The surface this binder covers, on a flavodoxin-like fold domain-containing protein from Lactobacillaceae, has two parts: a face built from helices near the two ends of the target chain, and a neighbouring cluster of loops rich in acidic residues. The binder is a 63-residue miniprotein. Nothing here is measured in a lab: both the structures and the effect of each edit are computed predictions.

Target sequence: MRILVIQGHPDEDSFSHSNALNYVNHAKSLGHEVELIDLSNTTFDPVLRYGYRQHMEDETFPKHVQELVKNADHITFFFPIWWSAEPSVLKGLFDRVFTPKFAYIYHPDGKREKLLTGKTASVFTTSHGPAFFYKMFGNVLFRWKYLLLGYCGIKTTHCLDLGNMEDQQDTLERRQKYIQKCANTIK

Starting binder sequence: MEISPERRRELIEKMRKGFETGKGKAVLVVNGQYLEVGLRDSEPPTENLRREAREVLERLERQ

In silico complex, binder last:
Amino acid sequence: MRILVIQGHPDEDSFSHSNALNYVNHAKSLGHEVELIDLSNTTFDPVLRYGYRQHMEDETFPKHVQELVKNADHITFFFPIWWSAEPSVLKGLFDRVFTPKFAYIYHPDGKREKLLTGKTASVFTTSHGPAFFYKMFGNVLFRWKYLLLGYCGIKTTHCLDLGNMEDQQDTLERRQKYIQKCANTIK
Amino acid sequence: MEISPERRRELIEKMRKGFETGKGKAVLVVNGQYLEVGLRDSEPPTENLRREAREVLERLERQ
């Protein structure tokens, strides 16, 4: 299948970046077509200065990502959870790419049409706190699955988080198992 | 786990340099392959995690 991987960590030396690269290589080894958007090595203006009432001055990169999204069967996101959300560059990418008339439209009768139906997604995160506490009190994965991706018609099939990053529970064994778990979601 | 002696030396040298410059990465085995894995995601890695990464490097150096 055609897989688009969006590496959402702005630091190329990060764990999330390494995890995304392993996922890309594993998907290719299984015979999938893989495209990578790596936000540690990509420049665009992430600030949606006019909302959707006016085009931004440079739409080149967001339109390129829209073409990759359109062509993908599955979209996989990797990022750390910062302030109960994604990194600002990833939020900015989402704002600039998943626009009205590309990801959804509203008809004159008020009904929303989801334009990205038939696509699936995976969302793989890291967090500083226990994964269980995170699930209870500000579930970033719930927001991504239902309120972001589901709003556009994308079915999220896998949500995983590695909690207690940079904590005394943070071991190489736990990290190795998480990397393997993320890669093993690919069929 | 099978890597060439040349690839092994390159990996060890890169990891040692990473520890000296503060760009610490660890070597992990994933699906039977050596993988370079960044240690930080939001904050500096713990001392325990850095010690584990150094121990893996030292084992690779002895083999």
């Amino acid at each position: 299948m055609r897989i688009l991987v969006i590496q959402g960590h702005p630091d190329e030396d990060s764990f999330s970046h390494s995890n995304a690269l392993n996922y890309v290589n594993h998907a290719k080894s299984l015979g999938h077509e893989v495209e990578l958007i790596d936000l540690s090595n990509t420049t665009f203006d992430p600030v949606l200065r006019y909302g959707y009432r006016q085009h931004m001055e440079d739409e080149t990169f967001p339109k390129h990502v829209q073409e990759l999204v359109k062509n993908a069967d599955h979209i996989t996101f990797f990022f750390p959870i910062w302030w109960s959300a994604e990194p600002s560059v990833l939020k900015g990418l989402f704002d600039r790419v998943f626009t009205p008339k590309f990801a959804y439209i509203y008809h004159p009768d008020g009904k929303r049409e989801k334009l990205l139906t038939g696509k699936t997604a995976s969302v793989f995160t890291t967090s500083h706190g226990p994964a269980f506490f995170y699930k209870m009190f500000g579930n970033v994965l719930f927001r991504w699955k239902y309120l972001l991706l589901g709003y556009c018609g994308i079915k999220t099939t896998h949500c995983l988080d590695l909690g207690n990053m940079e904590d005394q529970q943070d071991t190489l064994e736990r990290r190795q198992k998480y990397i393997q778990k993320c890669a093993n979601t690919i069929k | 786990m099978e890597i060439s002696p040349e690839r092994r030396r390159e990996l060890i040298e890169k990891m040692r340099k990473g520890f000296e410059t503060g760009k610490g990465k660890a070597v992990l085995v994933v699906n039977g392959q050596y993988l370079e894995v960044g240690l930080r995601d939001s904050e500096p890695p713990t001392e325990n995690l850095r010690r584990e990464a150094r121990e893996v490097l030292e084992r690779l150096e002895r083999q």

The binder lays two strands across the helical face, runs a loop (residues 39 to 46) among the target's loops, and rests its second helix near target L172. Each variant is built on the current lead, the best design so far, and compared with it. At first that is the starting design.

With T46E and E52Q together, predicted affinity decreases sharply. In the current lead, binder T46 lies against target E166 and D167, while binder E52, in the second helix, touches target T171 and L172 and hydrogen-bonds to the L172 backbone. The variant cannot be placed reliably on the target. A new negative charge beside two acids may be repelled, or glutamine may replace E52 poorly; the pair does not separate these possibilities.

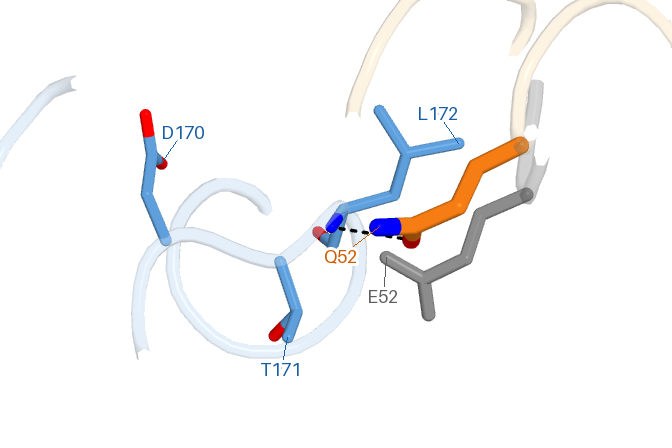
E52Q beside target D170, T171 and L172, with the old side chain in gray, the new one in orange and target residues in blue. In every panel, a dashed line is a polar contact in that particular model; a bond that most other predictions lack is treated as absent in the text.

The D41L variant is expected to be a much weaker binder. From the binder's loop, D41 hydrogen-bonds to the backbone of target F15 and S16 and to the hydroxyls of S16 and T126. Leucine is similar in size, but its side chain makes no hydrogen bonds. It probably leaves these polar groups without a partner, and no dependable binding mode emerges.

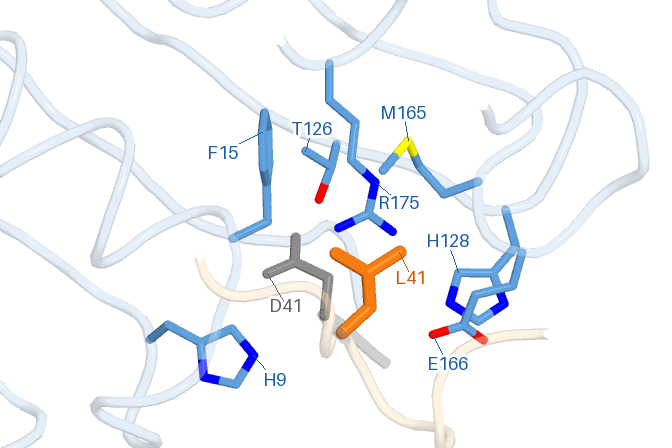
D41L among target H9, F15, T126, M165 and E166.

Combining G38Y with D41M also brings a large decrease in predicted affinity. Binder G38, in the second strand, bonds through its backbone to target S18 and R175, so a tyrosine ring may have little room there. Methionine, like leucine, lacks the carboxylate of D41. Either edit could be responsible, and the modelled complex is too uncertain to show new contacts.

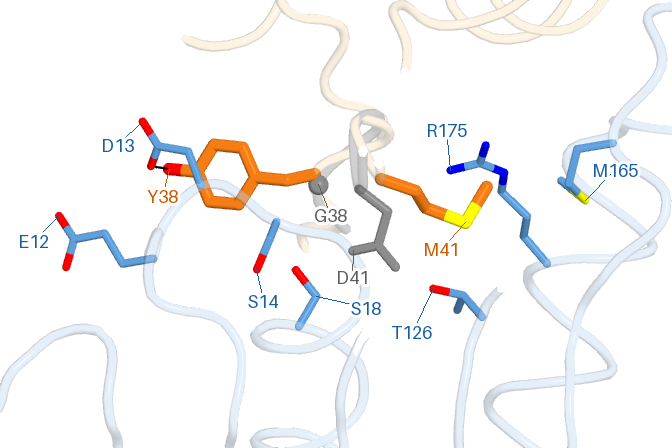
G38Y and D41M with target D13, S14, S18, T126, M165 and R175.

L28K paired with L49Q is expected to give a far weaker binder. Both leucines touch target L172: binder L28 from the first strand, where it also meets target Q176, and binder L49 from the second helix, where it also meets target D170 and T171. Polar replacements plausibly break up this hydrophobic cluster, though the variant's position on the target is unresolved.

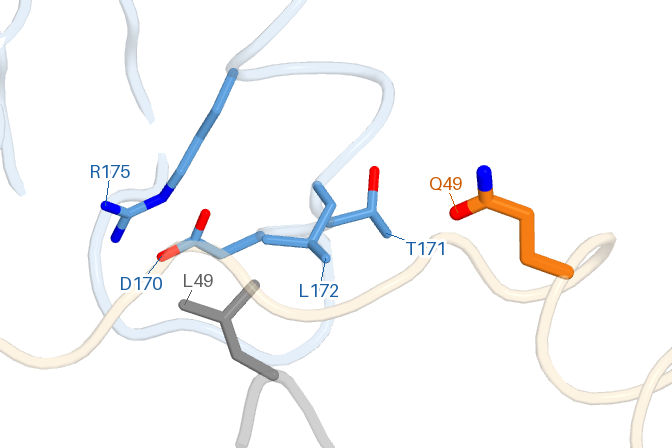
L49Q, overlaid on the earlier design's pose, near target D170, T171, L172 and R175.

For L39F with L49A, predicted affinity again decreases steeply. Binder L39 bonds to target R175 through its backbone, which phenylalanine could in principle still do. Alanine at 49 removes most of a side chain that covers target L172. That loss is a reasonable suspect, but neither edit is isolated and there is no trustworthy structure to inspect.

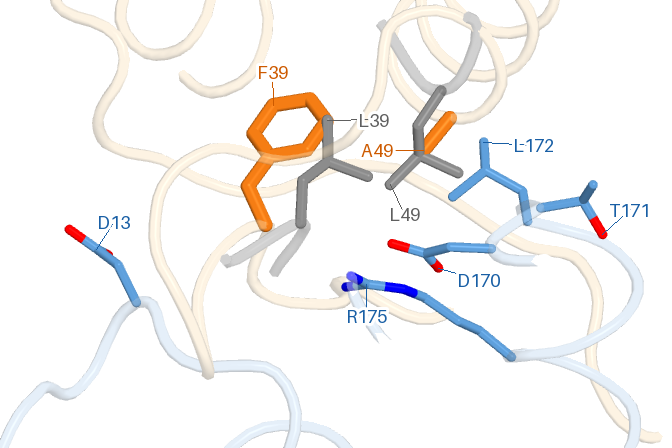
L39F and L49A with target D13, D170, T171, L172 and R175.

The single edit V37Q decreases predicted affinity. Binder V37 sits in the second strand against target F15, S18 and I179. Valine favors strands and suits this largely nonpolar patch, whereas glutamine brings a longer, polar side chain that probably fits less well. Where the variant sits is uncertain.

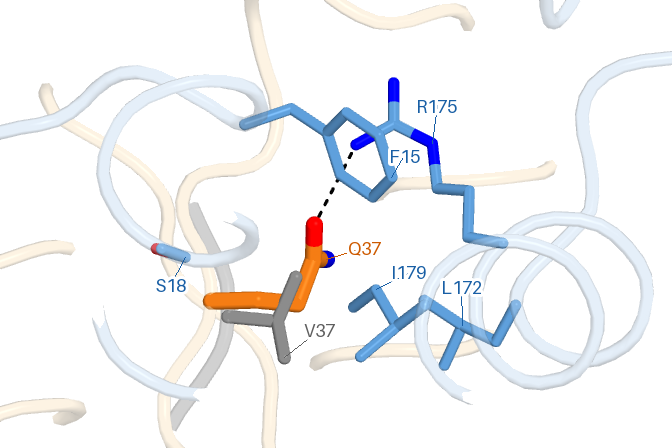
V37Q facing target F15, S18 and I179.

With D41F, the design is expected to be a much weaker binder. An aromatic ring might seem a good partner for target F15 and M165, which binder D41 touches, yet no well-defined complex results. As with leucine, the likely lesson is that hydrophobic bulk cannot make up for the hydrogen bonds to target S16 and T126.

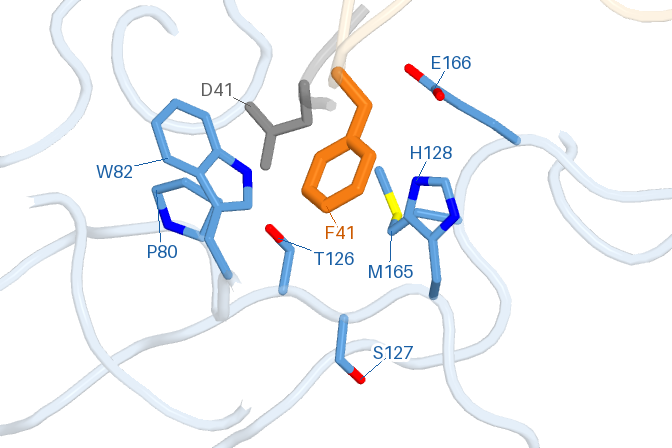
D41F surrounded by target P80, W82, T126, H128 and M165.

G38A, still on the starting design, increases predicted affinity. The binder's backbone bonds to target S18 and R175 remain, and the added methyl group rests against target D13 and S14. Alanine appears to fill a small space, and it may also stiffen the end of the strand. This variant becomes the current lead.

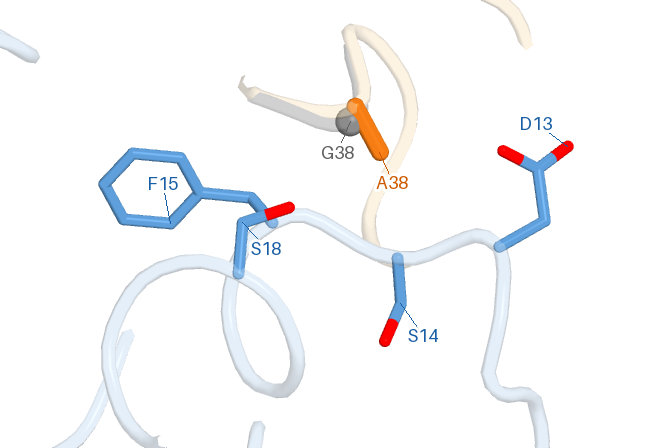
G38A next to target D13, S14, F15 and S18.

A variant carrying V37S and L39E is expected to be a far weaker binder. Serine offers less nonpolar surface than valine to target F15 and I179. Glutamate at 39, where the binder's backbone holds target R175, adds negative charge near an already acidic surface. Both are plausible costs, but the variant has no reliable placement from which to judge them.

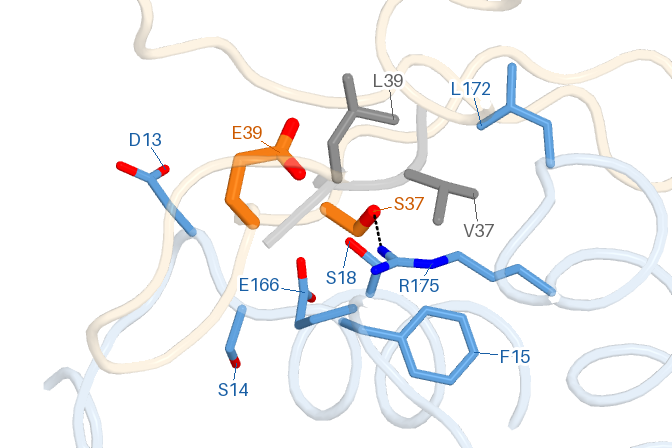
V37S and L39E with target D13, F15, S18, E166 and R175.

E52R on its own causes a large decrease in predicted affinity. Binder E52 accepts a hydrogen bond from the backbone of target L172, at the start of a helix, where exposed amide groups welcome a negative charge. Arginine reverses that charge and is a hydrogen-bond donor. It presumably cannot cap the helix, although its own contacts cannot be read with confidence.

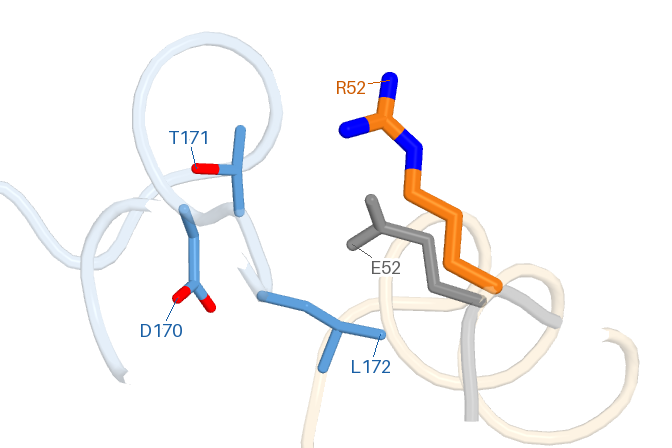
E52R near target D170, T171 and L172.

The E43G variant is expected to be a stronger binder. In the current lead, the binder's loop residue E43 lies against target H128 and E166 and bonds to E166 through its backbone. Glycine keeps that bond while giving up the side-chain contacts, and neighbouring binder S42 now nestles against target W82. Relief of repulsion between two glutamates is a likely reason, perhaps helped by a more flexible loop. The current lead now carries G38A and E43G.

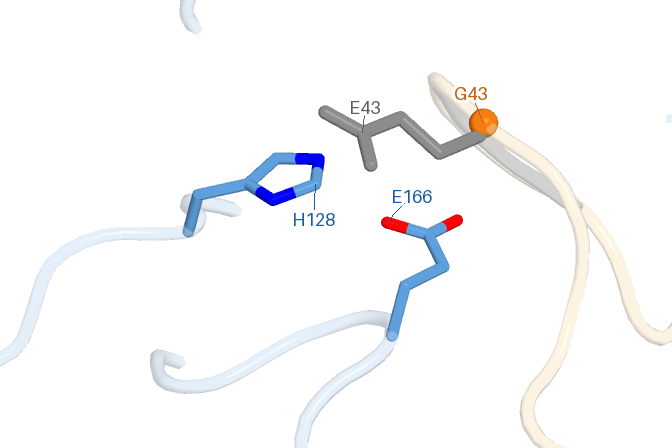
E43G beside target H128 and E166.

When N31L and L39D are made together, predicted affinity decreases greatly. Binder N31, in the loop between the strands, touches and hydrogen-bonds to target H26, and a leucine side chain cannot make that bond. Aspartate again puts an acid at position 39, whose backbone holds target R175. With the complex poorly defined, the loss cannot be assigned to either edit.

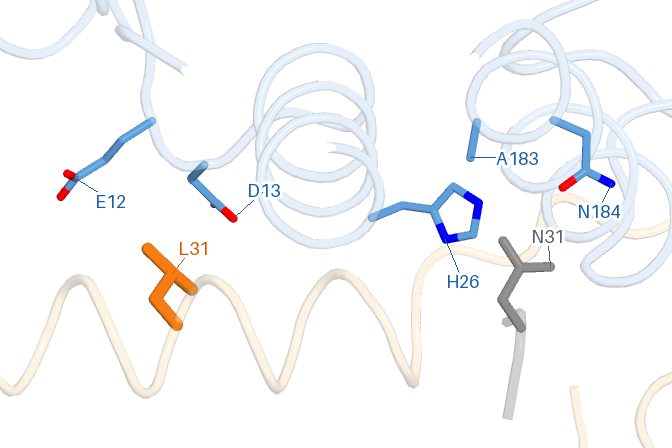
N31L, overlaid on the earlier design's pose, with target H26, A183 and N184.

E52S is expected to make a much weaker binder. The short serine only grazes target L172, losing both the hydrogen bond to its backbone and the contact with target T171. Binder L49 gains a contact with target R175, which evidently does not compensate. Taken with E52R, this suggests that position 52 needs the reach of glutamate and probably its charge.

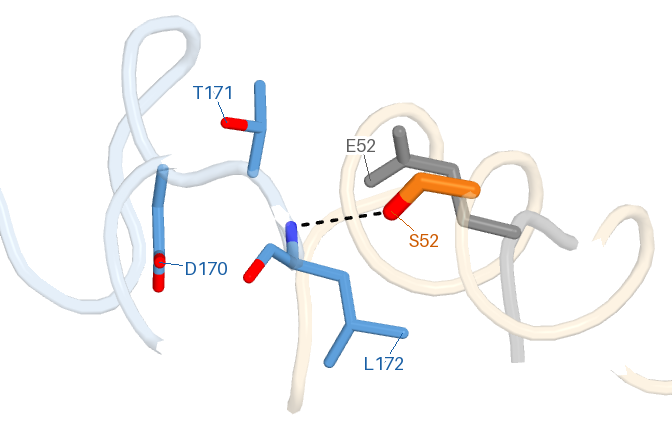
E52S alongside target D170, T171 and L172.

With L35I and D41E, predicted affinity increases. In the second strand, isoleucine touches target N22 and I179 just as leucine does. Glutamate at 41 keeps the hydrogen bonds to target S16 and T126, restores one to the F15 backbone that is missing in the current lead, and adds close contact with target S16 and P80. Elsewhere, binder N31 shifts its hydrogen bond from target H26 to N184, and binder L49 meets target R175. The longer acid may fill the pocket better while preserving its chemistry, but neither edit is tested alone. Both are carried forward.

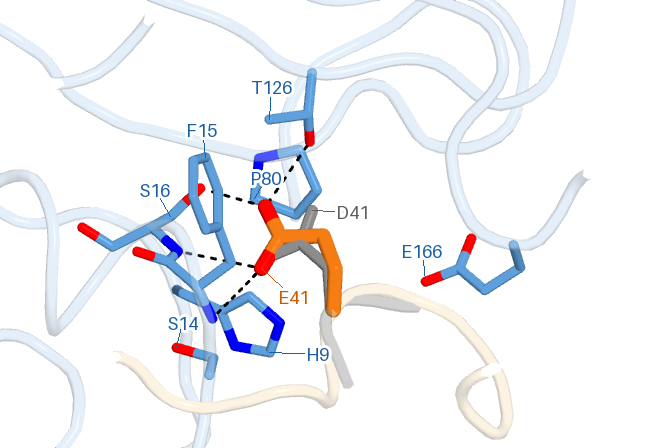
D41E among target H9, F15, S16, P80 and T126.

The variant with G24P and K25Y is expected to be a stronger binder. Binder K25, in the first strand, only brushes target D13, whereas tyrosine lies against it and forms a hydrogen bond. Nearby, binder K23 gains a salt bridge to the same aspartate, while binder L49 loses its contact with target R175. Position 24 has no lasting target contact before or after, so any help from proline would probably come from shaping the loop. The pair joins the current lead, with the credit unresolved.

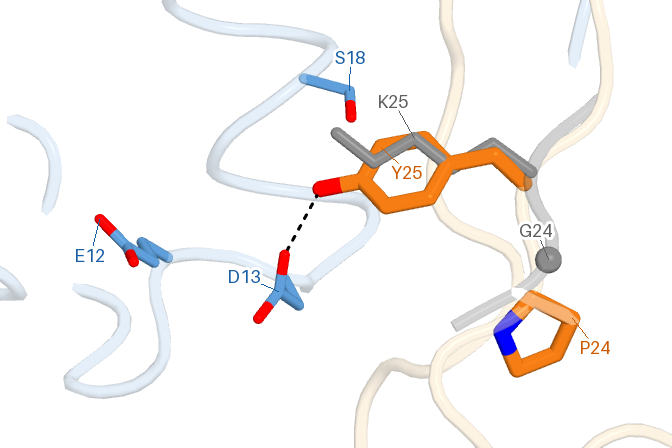
G24P and K25Y near target E12, D13 and S18.

V30A with P44T leaves predicted affinity about the same. Binder V30, in the first strand, rests on target I179 and Q180, while alanine makes only glancing contact with these and with target N22. At loop position 44, proline and threonine alike just skim target E166. The contacts do not explain why the reduced packing has no clear cost. The current lead is kept.

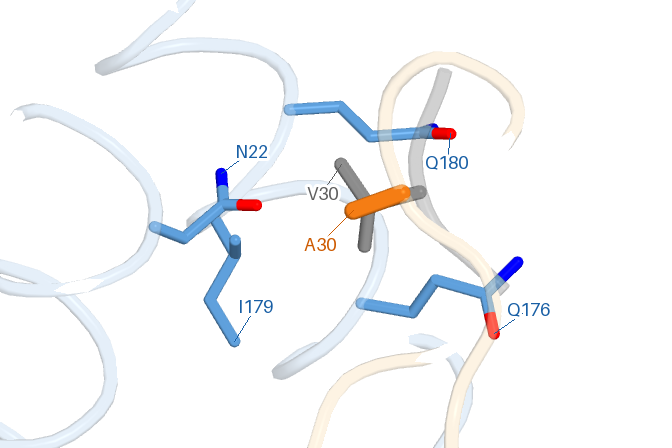
V30A facing target N22, Q176, I179 and Q180.

The best design overall carries G24P, K25Y, L35I, G38A, D41E and E43G, and it is expected to be a much stronger binder than the starting design.

Final binder sequence: MEISPERRRELIEKMRKGFETGKPYAVLVVNGQYIEVALRESGPPTENLRREAREVLERLERQ

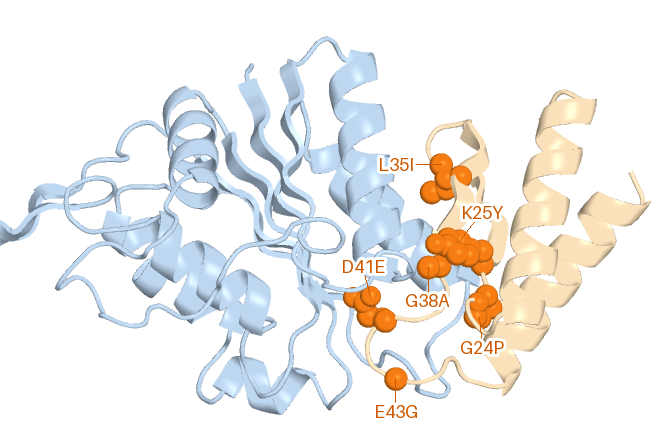
The whole final complex, with the target in pale blue, the binder in pale orange and the side chains that differ from the start as orange spheres.

For this target, the predictions favor a binder with two well-placed acids. Binder position 41 wants a carboxylate to bond with target S16, T126 and the F15 backbone; aspartate serves, and the best design has glutamate. Binder position 52 wants a glutamate that reaches the backbone of target L172.

Across the helical face, the predictions favor nonpolar side chains: binder V37 against target F15 and I179, binder I35 against I179, and, on the evidence of paired edits, binder L28 and L49 around target L172. Small residues suit two places where the binder's backbone makes the hydrogen bonds, with alanine at 38 and glycine at 43. At the edge, binder K23 and Y25, with proline between them, engage target D13.

The clearest things to avoid, by these predictions, are hydrophobic residues at binder position 41, a short or positive side chain at 52, and polar residues at 37. Acids at 39 and 46 are suspect too, though they appear only in paired edits. On this acidic surface, a binder's negative charge seems to pay where the target offers hydrogen-bond donors to receive it.